# A nanobody against NifB, mutation by mutation

The nanobody covers a surface of helices, strand and loops on NifB, a bacterial protein that helps build the iron-molybdenum cofactor of nitrogenase. The patch mixes hydrophobic and charged side chains. All structures and binding outcomes here come from computed models of the complex, not from measurements.

Target: MLIAVASKDGREINQHFGHAERFLIYEVEGDDAKLVDEKKVERYCSYDVDHPLRSHILEAIACALAGCRAVVCAQIGQAPQMAMERLGIDAYVADGLIKPTLVEIARVL

Starting nanobody: QLQLVESGGGLVQAGGSMRLSCAASRNIDDYYLGWHRQAPGKQRELVAKIKGDGTKYADSVKGRFTISRDNTKNTVYLQMNSLKVEDTAVYYCAAIDLERFRVYWGQGTQVTVSS

Predicted starting complex, target first:
Amino acid sequence: MLIAVASKDGREINQHFGHAERFLIYEVEGDDAKLVDEKKVERYCSYDVDHPLRSHILEAIACALAGCRAVVCAQIGQAPQMAMERLGIDAYVADGLIKPTLVEIARVL
Amino acid sequence: QLQLVESGGGLVQAGGSMRLSCAASRNIDDYYLGWHRQAPGKQRELVAKIKGDGTKYADSVKGRFTISRDNTKNTVYLQMNSLKVEDTAVYYCAAIDLERFRVYWGQGTQVTVSS
């Protein structure tokens, strides 16, 4: 299964959804998590909350993450969380090392 | 800490029905709630999950199983209809904290479907 991660360093889950300029795409199978892609995106928080382009950017991010079962971030706001979940992408808040955390999350997907 | 207690398992004949309950020790409004199962010699697998009004089912149980919740009783249910021998497993209730990922598990309840 595919899981998207917001990370500053590619090691830990330490980036906010709205501040991410890219998402790392992991393929998780059994006890193994493997980086398979990177999706570059415009930062959701590039515009103020009420700006009309804010929702357009969110739709673009959702399109980039299509096929992922989950997205994992250090923090995520309510609006982007709901948008991901409407598309069947579970949103989780976590910290720590990417690979062991993704293996744990995959067990409840 | 959140505690989960499953009940309602037992022996049932193929084609029969059974309802599992999972009582939570406190409010469950802000959790992903789900049922998982583990058959002998197999890995634990998702059966059904619920958050708010949204539900998701494993393909093997779609149309036969229904997950529901009663937040006033802090309880989640699994209604299992048209049971098959392949549904034999230990069924576990799970709650997932969405403010910071953590999984709470119940102790499990045995479901045995005889032919």

Numbering runs sequentially along each chain, without an antibody scheme. Target residues are marked NifB; all others are the nanobody's. Each trial mutates the parent, the best design so far, which is replaced only when a variant improves on it.

## Trial 1

Problem. Does the variant with methionine in place of Glu99 and tyrosine in place of Phe101 lose affinity?

Solution. Yes, predicted affinity falls sharply. In the parent's CDR3, Glu99 only grazes NifB Val93, whereas Phe101 nestles against NifB Tyr92, Glu104, Ile105 and Val108. That largely hydrophobic site may not accommodate a hydroxyl, but the variant has no reliable pose to inspect.

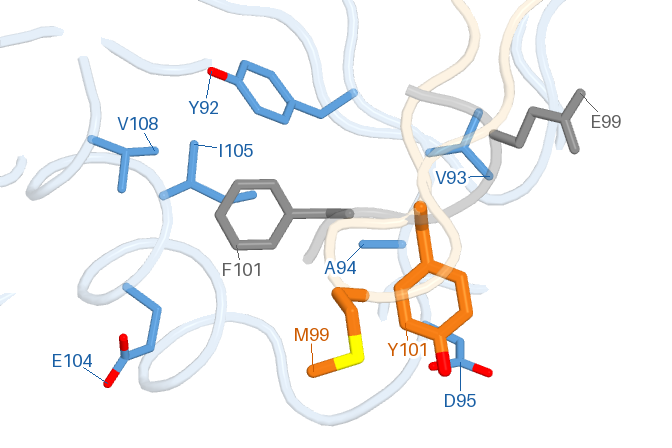
Tyrosine replaces Phe101 and methionine replaces Glu99 near NifB Tyr92, Val93 and Ile105, with old side chains gray, new ones orange and target residues blue. Dashes in these pictures mark polar contacts in a single prediction; the discussion ignores those that don't recur across predictions.

## Trial 2

Problem. Do proline in place of Lys51 and isoleucine in place of Leu98 impair binding?

Solution. Yes, modelled binding is badly impaired, and no convincing complex forms. Lys51 in CDR2 makes a salt bridge with NifB Glu85, and Leu98 in CDR3 rests on NifB Tyr92. Proline removes the charge and isoleucine shifts the branch point; either could be responsible.

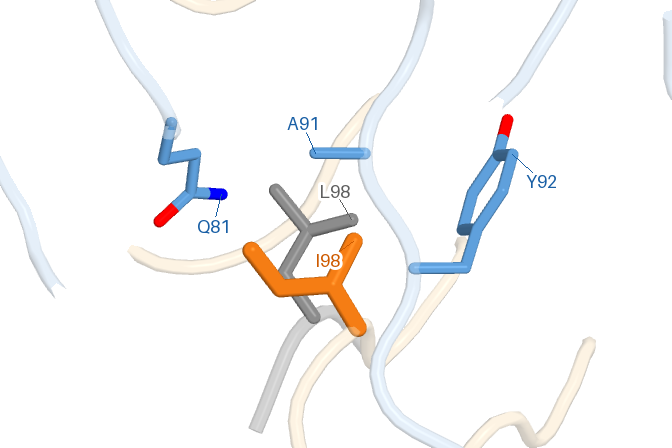
Isoleucine replaces Leu98 near NifB Tyr92, overlaid on the parent's pose.

## Trial 3

Problem. Do arginine in place of Tyr32 and glycine in place of Asp97 give NifB a stronger partner?

Solution. No, a roughly equivalent one is predicted, so the parent stays. Tyr32 in CDR1 hydrogen-bonds to NifB Glu85 and Asp90. Arginine makes salt bridges to both, still lies against NifB Tyr92 and bonds to the NifB Ala91 backbone. Position 97 has no lasting contact either way. The new charge pairs bring no evident net gain.

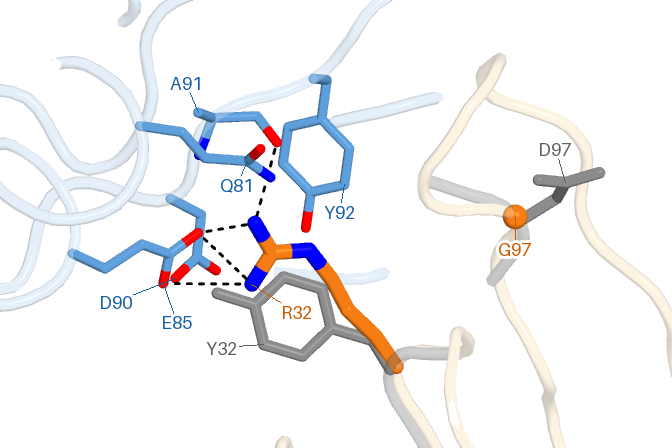
Arginine replaces Tyr32 and glycine replaces Asp97, shown with NifB Glu85, Asp90 and Tyr92.

## Trial 4

Problem. Is affinity lost with glutamine in place of Lys56 and tryptophan in place of Ile96?

Solution. Yes, a large loss is predicted, with no dependable pose. Glutamine removes a CDR2 positive charge near NifB Arg69, which seems harmless. Ile96 in CDR3 fits against NifB Tyr92 and Val108, so tryptophan's different shape is the likelier cause.

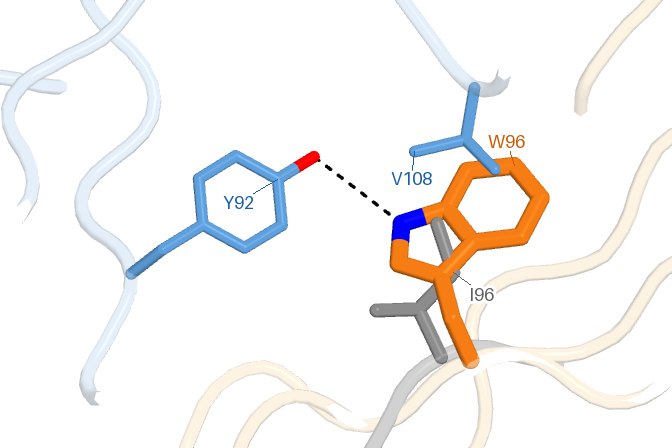
Tryptophan replaces Ile96 beside NifB Tyr92 and Val108.

## Trial 5

Problem. Does binding suffer with tyrosine in place of Lys51 and aspartate in place of Ile96?

Solution. Yes, computed binding suffers greatly, and the nanobody's placement becomes uncertain. Tyrosine cannot keep the salt bridge to NifB Glu85, while aspartate puts a charge where isoleucine meets NifB Tyr92 and Val108. Both changes are plausibly costly.

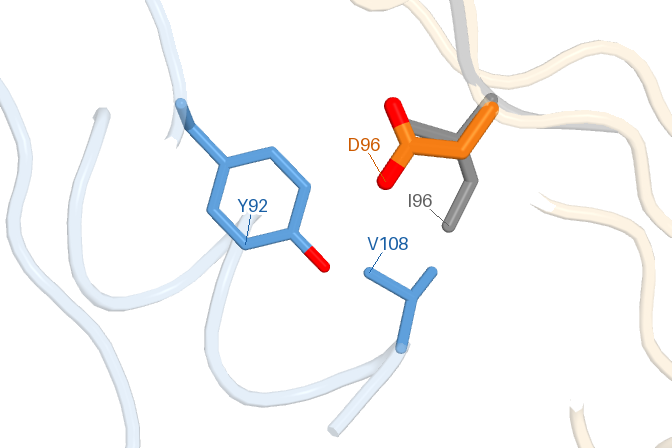
Aspartate replaces Ile96 near NifB Tyr92 and Val108, overlaid on the parent's pose.

## Trial 6

Problem. Do leucine in place of Ile96 and isoleucine in place of Leu98 make a stronger partner?

Solution. No, a far weaker one is predicted, without a credible pose. Both original residues lean on NifB Tyr92. The swap preserves size and hydrophobicity, which suggests that shape matters at one or both positions.

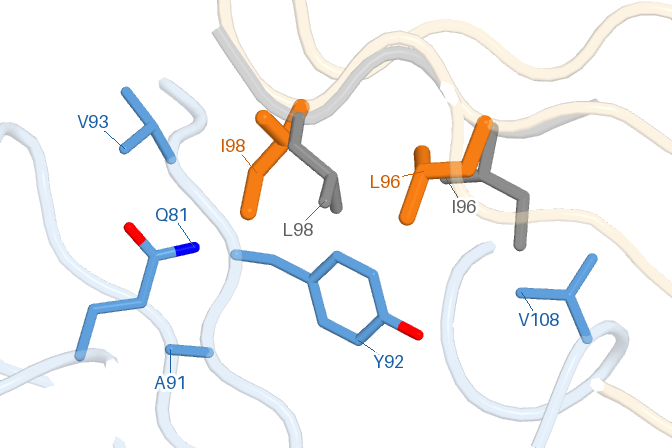
Leucine replaces Ile96 and isoleucine replaces Leu98 near NifB Tyr92 and Val108, overlaid on the parent's pose.

## Trial 7

Problem. Does the variant with tryptophan in place of Arg100 and phenylalanine in place of Val103 lose affinity?

Solution. Yes, predicted affinity drops, and the pose changes. The salt bridge from Arg100 to NifB Asp95 disappears, and tryptophan merely brushes NifB Gln81. Whereas Val103 touches NifB Val108, Phe103 meets NifB Thr101, Glu104 and Ile105 and pairs backbones with NifB Val93. It appears to take over Phe101's role, shifting CDR3.

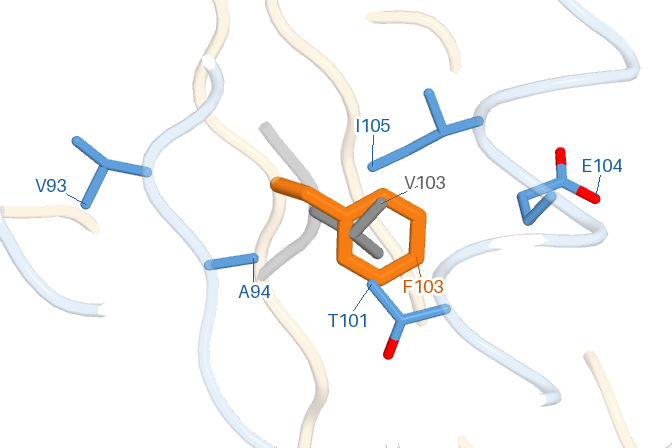
Phenylalanine replaces Val103 near NifB Val93, Glu104 and Ile105, with the parent overlaid on the new pose.

## Trial 8

Problem. Do glutamine in place of Tyr32 and alanine in place of Val103 impair binding?

Solution. No, modelled binding improves greatly, and both mutations enter the parent. Glutamine trades tyrosine's packing and its hydrogen bonds to NifB Glu85 and Asp90 for a hydrogen bond to NifB Tyr92. Alanine scarcely reaches NifB Val108, valine's partner. Smaller side chains may let the interface settle, but the contacts do not explain the gain or show which mutation earns it.

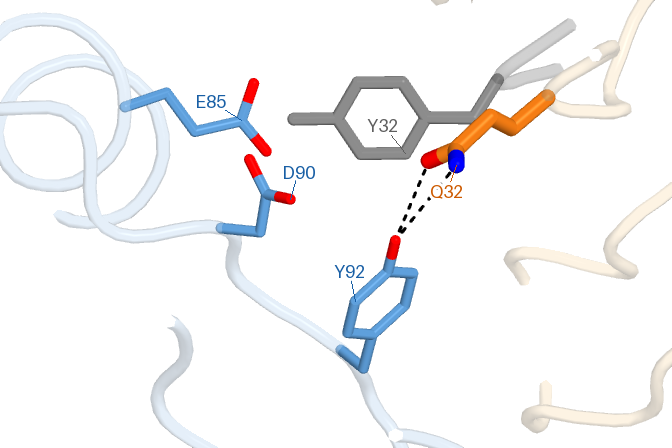
Glutamine replaces Tyr32 near NifB Glu85, Asp90 and Tyr92.

## Trial 9

Problem. Does NifB gain a stronger partner with arginine in place of both Lys56 and Leu98?

Solution. No, the prediction is a weaker one. Lys56 sits near NifB Arg69, whereas Arg56 pairs with NifB Asp90. Arg98 stays against NifB Tyr92 and adds salt bridges to NifB Glu85 and Asp90. However, Arg100 loses its packing against NifB Asp95, so the new pairings may come at the expense of CDR3's fit.

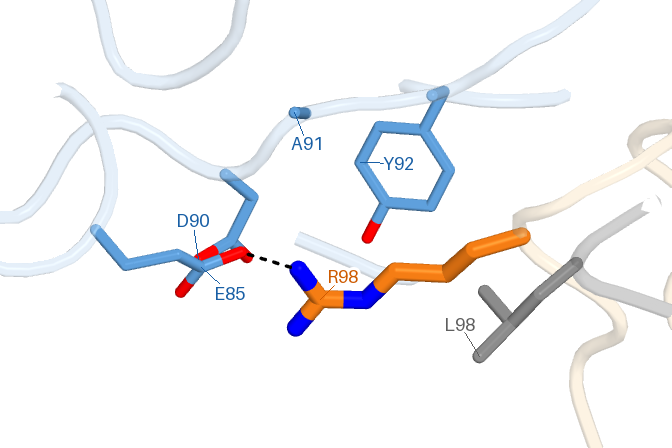
Arginine replaces Leu98 near NifB Glu85, Asp90 and Tyr92.

## Trial 10

Problem. Is affinity lost with tryptophan in place of Leu98 and tyrosine in place of Glu99?

Solution. Yes, computed affinity falls steeply. Tryptophan gives up leucine's contact with NifB Tyr92 and only skims NifB Gln81. Tyrosine, like glutamate, hardly reaches NifB Val93, and Arg100 again loses its packing against NifB Asp95. The rings seem to disturb the loop while adding little.

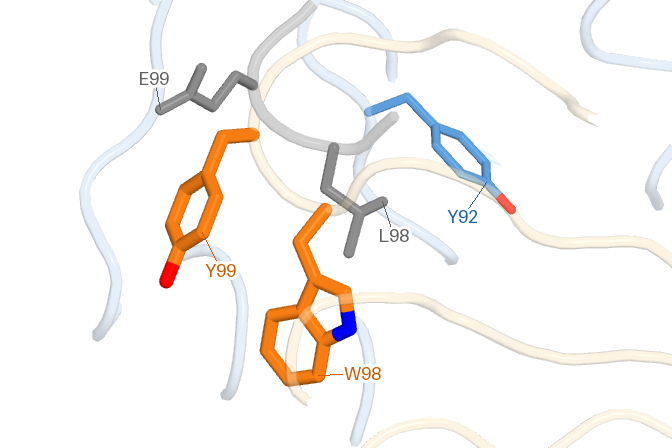
Tryptophan replaces Leu98 and tyrosine replaces Glu99, shown with NifB Tyr92.

## Trial 11

Problem. Do phenylalanine in place of Ile96 and isoleucine in place of Arg100 impair binding?

Solution. Yes, severe impairment is predicted, with no trustworthy pose. A ring may fit poorly where Ile96 meets NifB Val108, and isoleucine cannot reproduce Arg100's salt bridge with NifB Asp95. The two effects cannot be separated.

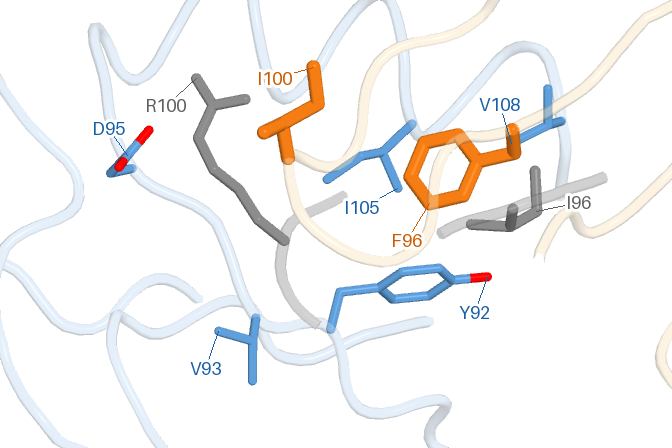
Phenylalanine replaces Ile96 and isoleucine replaces Arg100 near NifB Val108 and Asp95.

## Trial 12

Problem. Do tyrosine in place of Lys51 and leucine in place of Glu99 make a stronger partner?

Solution. No, the modelled partner is much weaker and cannot be placed reliably. Since Glu99 has only a glancing contact with NifB Val93, suspicion falls mainly on losing Lys51's salt bridge to NifB Glu85.

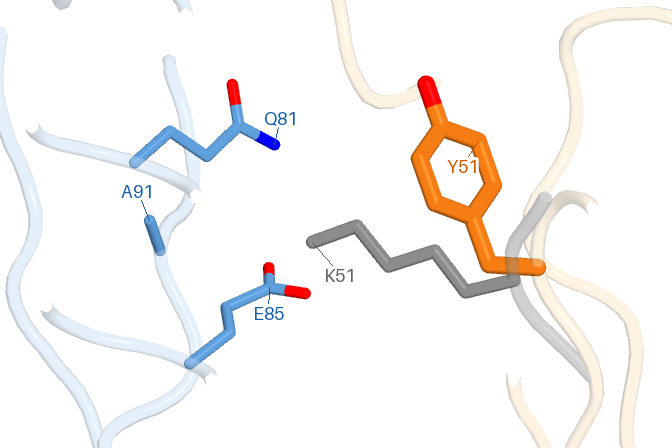
Tyrosine replaces Lys51 near NifB Glu85, overlaid on the parent's pose.

## Trial 13

Problem. Does the variant with tyrosine in place of Phe101 and asparagine in place of Ala103 lose affinity?

Solution. Yes, predicted affinity plunges, and no clear pose emerges. Phe101 lies against NifB Ile105 and Val108, and Ala103 just reaches the latter. Both mutations add polar groups, which may shed water there without finding hydrogen-bond partners.

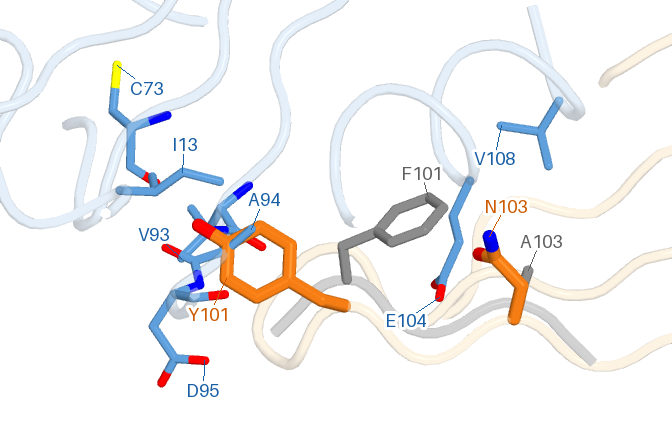
Tyrosine replaces Phe101 and asparagine replaces Ala103 near NifB Val93, Glu104 and Val108, overlaid on the parent's pose.

## Trial 14

Problem. Does binding suffer with glutamate in place of Gln32 and arginine in place of Lys56?

Solution. No, computed binding improves, and both mutations are carried forward. Glutamate keeps the hydrogen bond to NifB Tyr92 and adds packing against it, despite the like charge of nearby NifB Asp90. Arg56, like lysine, remains close to NifB Arg69. Meanwhile Lys51 gains a salt bridge with NifB Asp90. The added contacts may outweigh the repulsion, though neither mutation is tested alone.

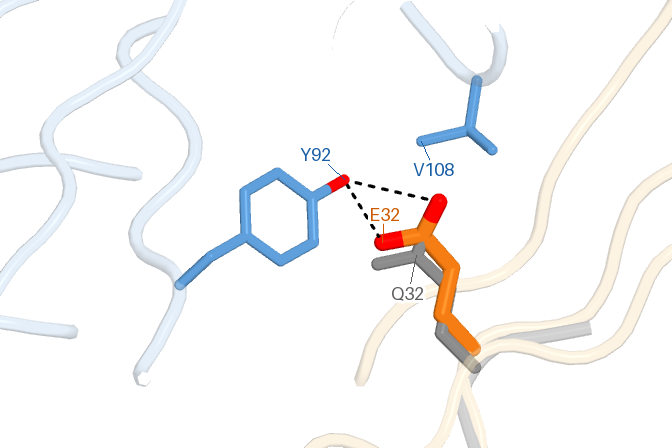
Glutamate replaces Gln32, shown with NifB Tyr92 and Val108.

## Trial 15

Problem. Does arginine in place of both Gly54 and Leu98 give NifB a stronger partner?

Solution. No, a weaker one is expected. Arg54 in CDR2 reaches NifB Arg86, where glycine has no stable contact, but this brings two positive residues together. Arg98 exchanges leucine's packing against NifB Tyr92 for a salt bridge with NifB Glu85, possibly a poor trade.

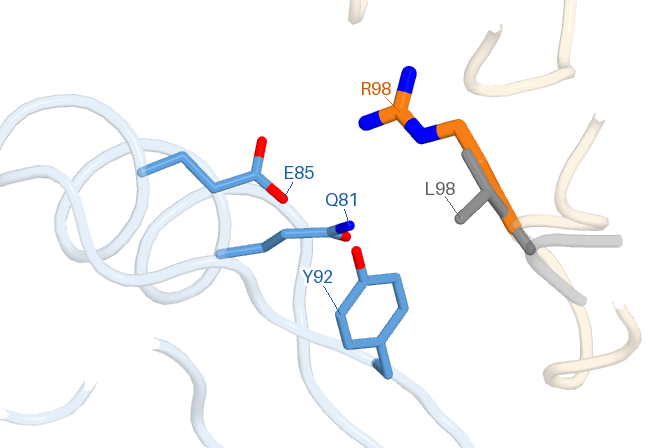
Arginine replaces Leu98 near NifB Glu85 and Tyr92.

## Trial 16

Problem. Is affinity lost with alanine in place of Lys49 and tyrosine in place of Phe101?

Solution. Yes, the predicted loss is large, leaving the pose unresolved. Alanine removes a CDR2 salt bridge to NifB Asp90, and tyrosine brings a hydroxyl to phenylalanine's site by NifB Ile105. Every Tyr101 variant so far fares badly, though always alongside another mutation.

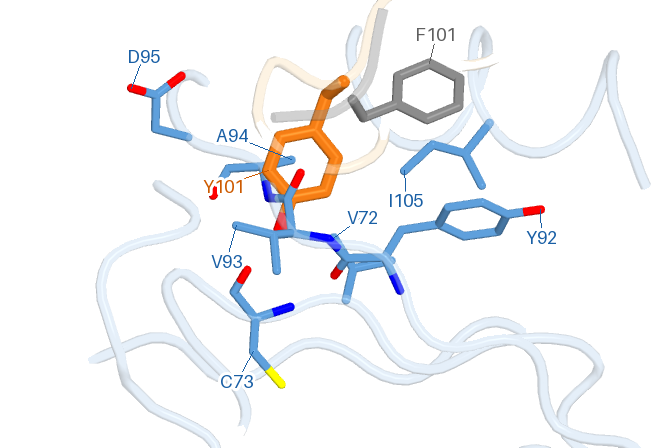
Tyrosine replaces Phe101 near NifB Tyr92, Val93 and Ile105, overlaid on the parent's pose.

## Trial 17

Problem. Do tyrosine in place of Lys51 and threonine in place of Asp53 impair binding?

Solution. Yes, modelled binding is impaired. Lys51 bridges to NifB Glu85 and Asp90 and hydrogen-bonds to the NifB Ala91 backbone. Tyrosine keeps none of this, and Glu32 also loses its packing against NifB Tyr92. Position 53 makes no persistent contact before or after, so losing lysine is the probable cause.

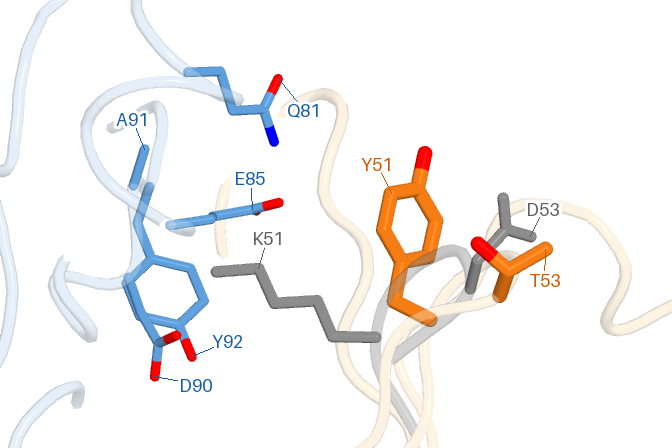
Tyrosine replaces Lys51 and threonine replaces Asp53, shown with NifB Glu85, Asp90 and Ala91.

## What NifB wants from a binder

The best design comes from trial 14 and is predicted to bind far better than the start. It carries glutamate in place of Tyr32, arginine in place of Lys56 and alanine in place of Val103.

Final nanobody: QLQLVESGGGLVQAGGSMRLSCAASRNIDDYELGWHRQAPGKQRELVAKIKGDGTRYADSVKGRFTISRDNTKNTVYLQMNSLKVEDTAVYYCAAIDLERFRAYWGQGTQVTVSS

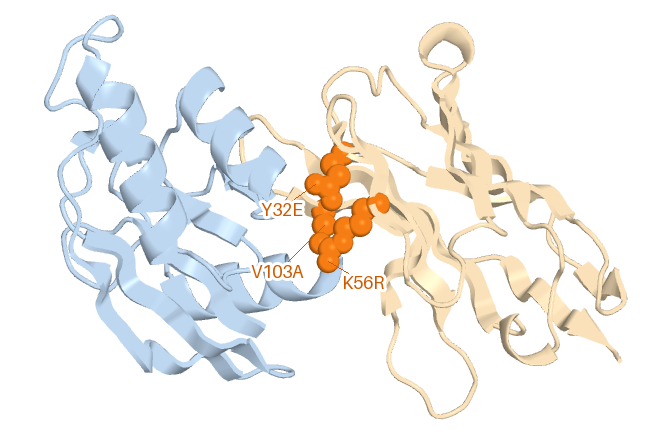
The final complex, with NifB pale blue, the nanobody pale orange and the side chains that differ from the start as orange spheres.

The predictions favor a closely fitted hydrophobic core. Phe101 sits against NifB Tyr92, Glu104, Ile105 and Val108, with a backbone hydrogen bond to NifB Val93. Leu98 covers NifB Tyr92, Ile96 and framework His36 meet NifB Val108, and framework Leu46 touches NifB Leu109.

Around that core, they favor positive side chains facing the target's acids: Lys49 with NifB Asp90, Lys51 with NifB Glu85 and Asp90, and Arg100 with NifB Asp95. The best models also combine a small residue at 103 with glutamine or glutamate at 32, hydrogen-bonded to NifB Tyr92.

The predictions argue against reshaping Ile96 or Leu98, adding a hydroxyl to Phe101, or removing those positive charges, and extra salt bridges alone do not ensure a gain. Because every trial pairs two mutations, these preferences for single positions remain inferences.